Scientist: How does a small helical binder grip a site where exposed hydrophobic side chains lie beside charged residues and polar loops? That is the problem on this DUF1569 domain-containing protein from Mucilaginibacter.

The target: MELITDKLIADQLINRINLLQQDTKPQWGKMNVYQMLKHLTMWEEMAMNKTLYKQAFLGRLIGKFALKDMLKEGPLKQSMPTVPSFKMSGDGDIGPEKSKLIDLIKAHIDYPKGFLHPFFGKLTAEEASRMAYKHADHHLHQFGV

The starting minibinder: MSRAERIRRARRLARHLVKLRRFFIAQGEYAEAALADSVLDMVLERLREETGGPKSVAELRAEAEAQVAPGELPDLRQLRDDYSALF

Colleague: All structures and binding effects here are computed, not measured. The binder's helices 1 and 4 meet the target's hydrophobic stretch from F57 to A66, while helix 2 also reaches its P81, V83, P84 and F119. Each step mutates the template, the best design so far, and is compared with it.

Scientist: What does S38I/Y83F do to the binder?

Colleague: It underperforms in silico. In helix 2, S38 grazes the target's P81 and T82, whereas isoleucine packs against P81 through P84. In helix 4, F83 keeps tyrosine's contacts with the target's I62, F65 and A66. These contacts don't explain the decline.

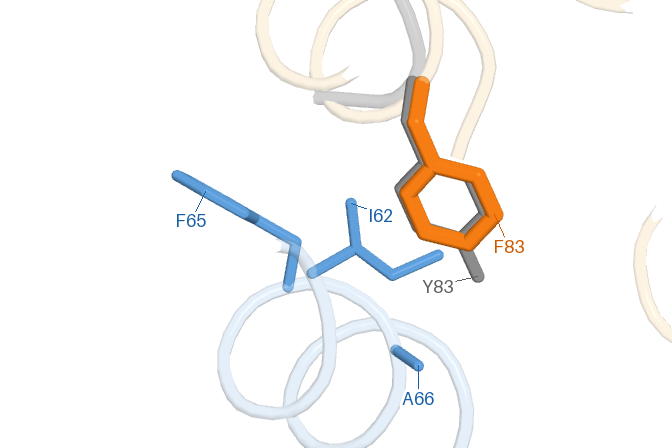
Y83F beside the target's I62, F65 and A66, with the old side chain gray, the new one orange and target residues blue. Here and below, any dashes link polar atoms that lie close in one sampled model; the discussion ignores those that don't recur across predictions.

Scientist: And S38K?

Colleague: Computed binding drops sharply, and no reliable pose emerges. A long, charged lysine may be hard to accommodate where serine just brushes the target's P81 and T82.

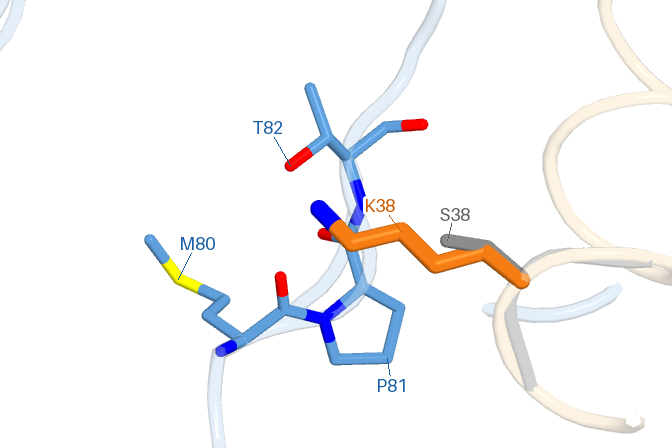
S38K, overlaid on the template's pose, near the target's M80, P81 and T82.

Scientist: How about L35F/Y83M?

Colleague: The pair underperforms badly in silico, leaving the binder's placement uncertain. L35, in helix 2, normally nestles among the target's L58, P81, V83 and F119. A ring might crowd that space, but the loss of the ring at binder position 83 could also matter.

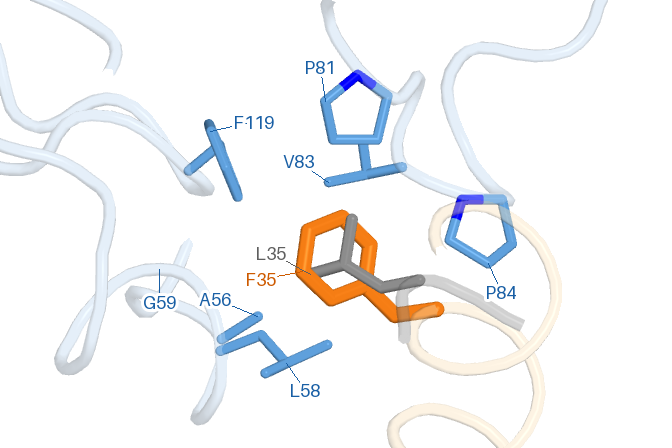
L35F amid the target's L58, P81, V83 and F119.

Scientist: What happens with M42E?

Colleague: Computed binding falls steeply, with no dependable pose. M42, in helix 2, only skims the target's S79, so lost contact explains little. A negative charge may be costly at this spot.

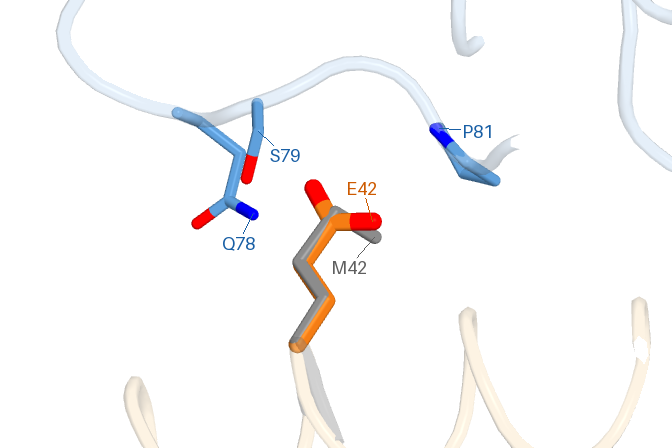
M42E, overlaid on the template's pose, near the target's Q78, S79 and P81.

Scientist: What about Y83L?

Colleague: It greatly underperforms in silico and cannot be placed with confidence. Leucine is hydrophobic, but it probably cannot cover the target's I62, F65 and A66 as a broad, flat ring does.

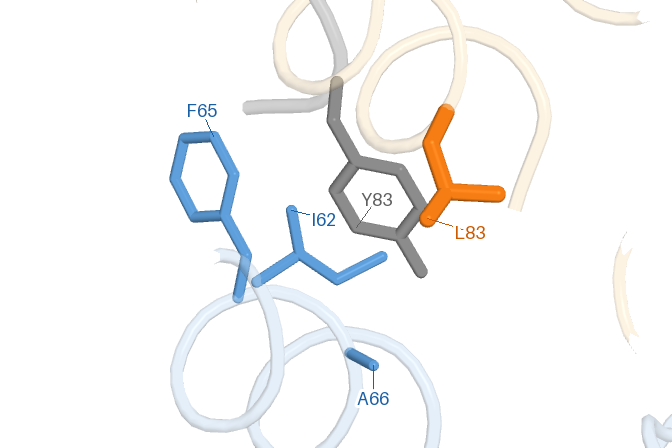
Y83L with the target's I62, F65 and A66.

Scientist: And A31E/Y83M?

Colleague: Computed binding goes down. E31, in helix 2, still touches the target's P84, and M83 keeps tyrosine's three partners. Nearby contacts shift, with the binder's L17 losing the target's L58. Either a charge beside proline or a flexible chain replacing the ring could be responsible.

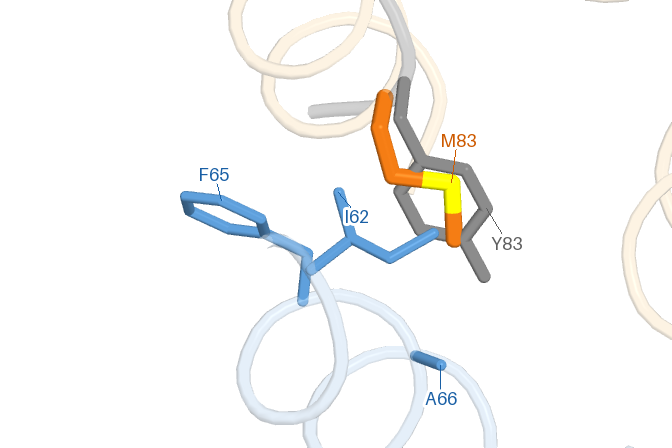
Y83M with the target's I62, F65 and A66.

Scientist: How does A31I/L35K fare?

Colleague: It underperforms by a wide margin in silico, without a trustworthy pose. Lysine would bring a charge into L35's hydrophobic surroundings, a plausible penalty, though isoleucine also adds bulk where A31 meets the target's P84.

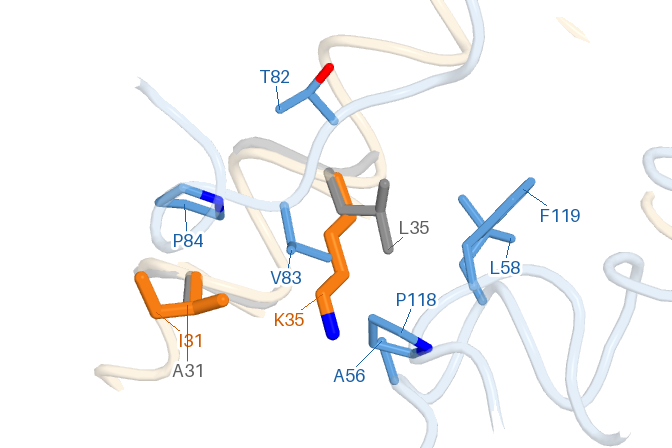
A31I/L35K, overlaid on the template's pose, near the target's L58, V83, P84 and F119.

Scientist: What comes of L13I/Y83F?

Colleague: Computed binding goes up, and this becomes the template. Position 13, in helix 1, makes no steady target contact with either residue. F83 keeps the same three partners, suggesting the hydroxyl is dispensable. Helix 2 gains contacts: S38 with the target's T82, M42 with its M70, and E45 through a hydrogen bond to its S79 backbone. Y83F also appears in the weaker-predicted S38I pair, so neither mutation earns the credit alone.

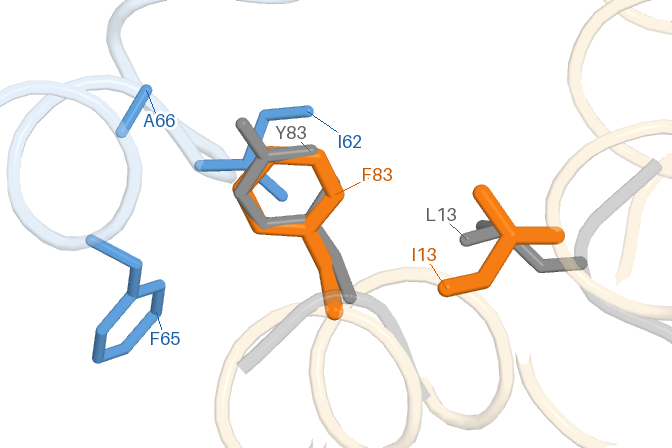
L13I/Y83F, with the target's I62, F65 and A66.

Scientist: What does M42N/R46N give?

Colleague: This helix 2 pair underperforms in silico. Both asparagines form hydrogen bonds, N42 to the target's S79 backbone and N46 to its K77. However, methionine's packing against the target's M70 and Q78 disappears, as do the binder's E45 bonds to S79. The new bonds apparently fail to repay those losses.

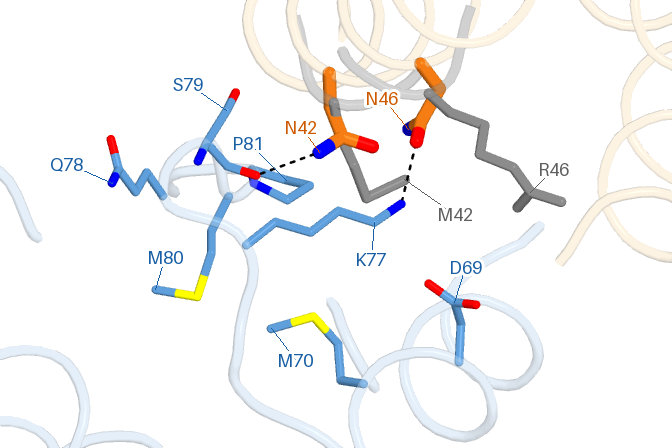
M42N/R46N near the target's M70, K77, Q78, S79 and P81.

Scientist: And F24L/V39S?

Colleague: Computed binding goes far down. In helix 1, F24 rests on the target's F57, which leucine no longer steadily reaches. In helix 2, V39 packs against the target's L58, P81 and F119, which the small, polar serine hardly meets. Two hydrophobic contact points fade together, so their shares are unclear.

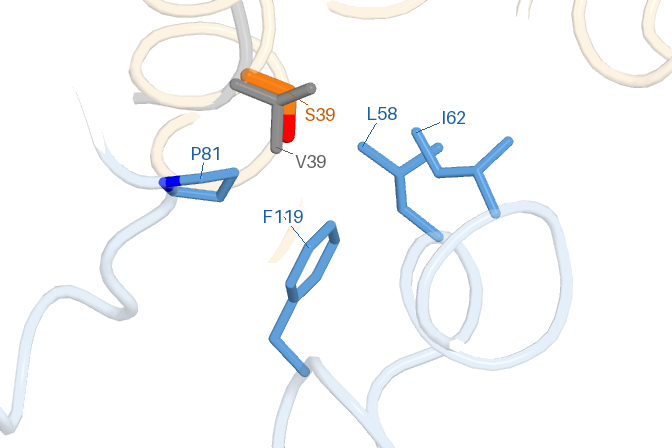
V39S among the target's L58, I62, P81 and F119.

Scientist: How about L17M/L79P?

Colleague: The variant heavily underperforms in silico, and its pose is unresolved. In the template, L17 of helix 1 touches the target's L58, and L79 of helix 4 its L61. Proline lacks the backbone hydrogen a helix needs and may distort helix 4, though methionine could contribute too.

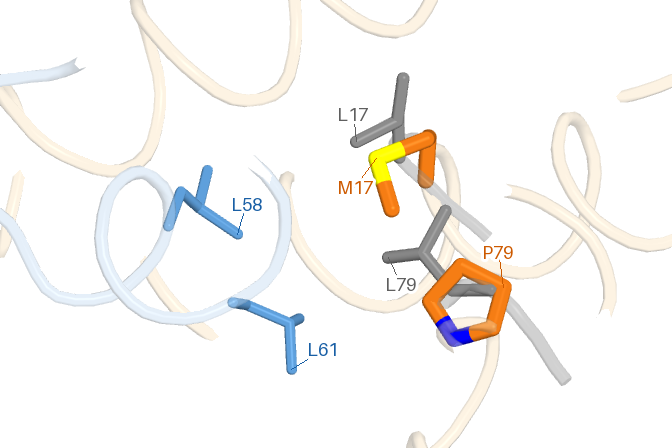
L17M/L79P beside the target's L58 and L61.

Scientist: What happens with F24L/E32L?

Colleague: Computed binding plunges, with no convincing pose. Both binder residues normally touch the target's F57, and E32, in helix 2, also hydrogen-bonds to its backbone. Leucine side chains supply neither the ring nor that bond, so the hold on F57 probably suffers.

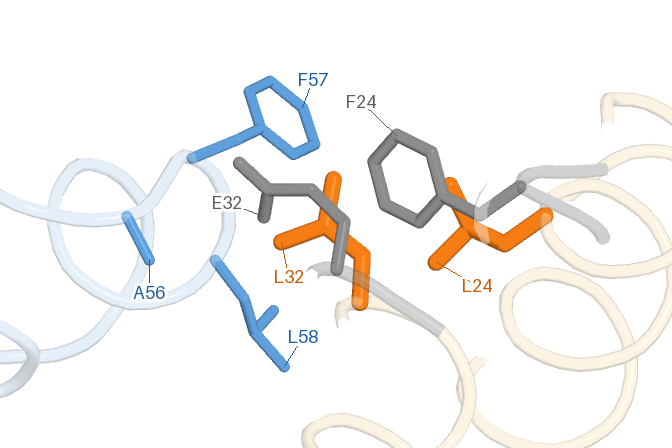
F24L/E32L near the target's A56, F57 and L58.

Scientist: And R48Y?

Colleague: It outperforms in silico and becomes the template. Neither residue at this helix 2 position steadily touches the target. Yet the binder's E45 now packs against the target's S79, and its E49 hydrogen-bonds to the target's Q78. The effect seems indirect, perhaps through how the helix sits.

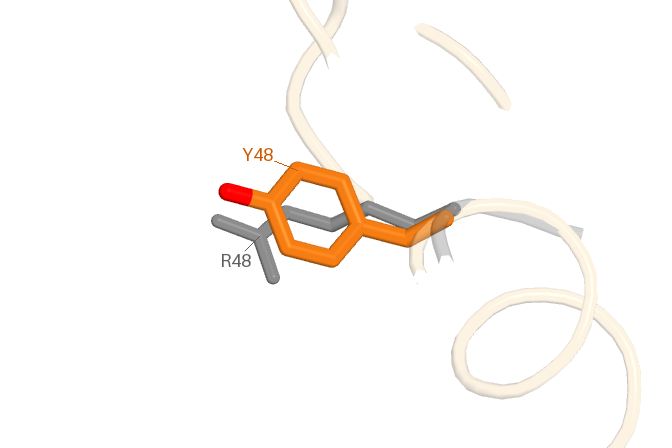
R48Y, with no target residue close enough to be drawn.

Scientist: What does R80K/L86V do?

Colleague: Computed binding rises, and both helix 4 mutations enter the template. K80 keeps arginine's contact with the target's L61 and trades its I62 for F65, while position 86 has no steady partner before or after. The binder's R46 gains a salt bridge to the target's D69 and a hydrogen bond to its Q78. Those may help, but the two mutations can't be separated.

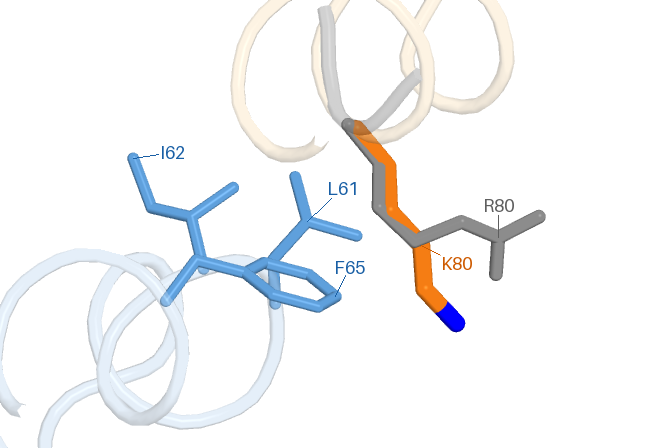
R80K beside the target's L61, I62 and F65.

Scientist: How does A31Y/R46H compare?

Colleague: It underperforms in silico. Y31 keeps alanine's contact with the target's P84, adds its V83 and hydrogen-bonds to its S85. The shorter, mostly neutral H46 only brushes the target's K77, giving up arginine's links to D69 and Q78. That loss may outweigh tyrosine's extra contacts.

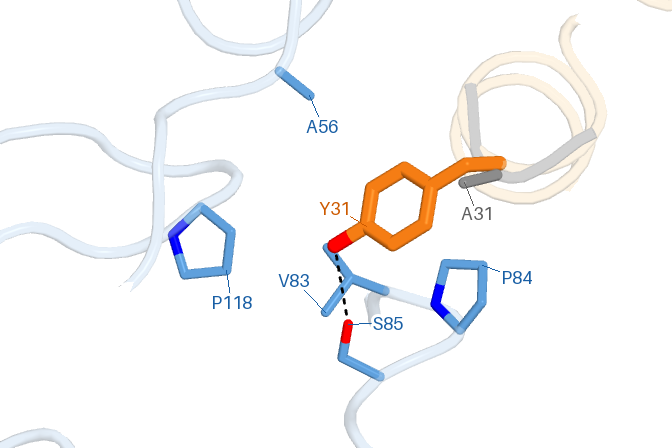
A31Y near the target's V83, P84 and S85.

Scientist: And A34P/L35Q?

Colleague: Computed binding goes down substantially. P34 largely loses alanine's contact with the target's P84 and may bend helix 2. Polar Q35 keeps the target's F119 but loses its V83. Either change could loosen this hydrophobic patch.

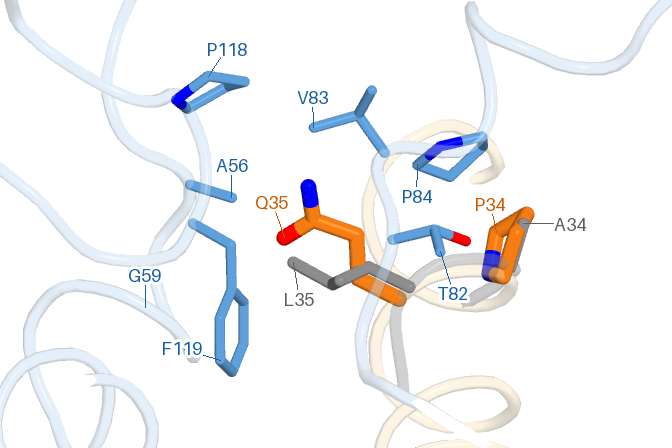
A34P/L35Q near the target's V83, P84 and F119.

Scientist: Which design comes out best overall?

Colleague: The one carrying L13I/R48Y/R80K/Y83F/L86V. It far outperforms the start in silico, with a confidently predicted interface.

Its sequence: MSRAERIRRARRIARHLVKLRRFFIAQGEYAEAALADSVLDMVLERLYEETGGPKSVAELRAEAEAQVAPGELPDLRQLKDDFSAVF

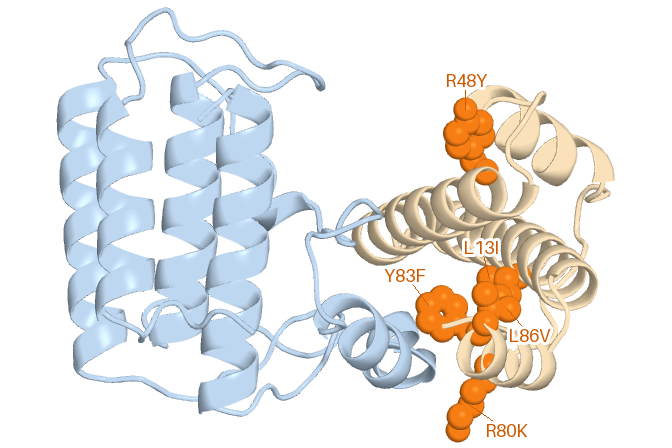
The final complex, with the target pale blue, the binder pale orange and side chains that differ from the start as orange spheres.

Scientist: So what does this target want from a binder?

Colleague: The predictions favor a hydrophobic center with polar edges. At binder position 83, they favor an aromatic ring over the target's I62, F65 and A66. The best design keeps aliphatic L35 and V39 against the target's F119 and its neighbors, L17 and L79 against the target's L58 and L61, and small A31 and A34 beside its P84. The binder's F24 and E32 hold the target's F57 with a ring and a hydrogen bond.

Further along helix 2, they favor a small S38 and a hydrophobic M42, then polar E45, R46 and E49 facing the target's D69, Q78 and S79. They disfavor lysine at binder position 38, glutamate at 42 and leucine at 83. Less certainly, since those mutations come in pairs, they disfavor polar residues at 35 or 39 and prolines within helices. Positions outside the interface, such as 48, can matter too, and extra contacts alone do not ensure better predicted binding.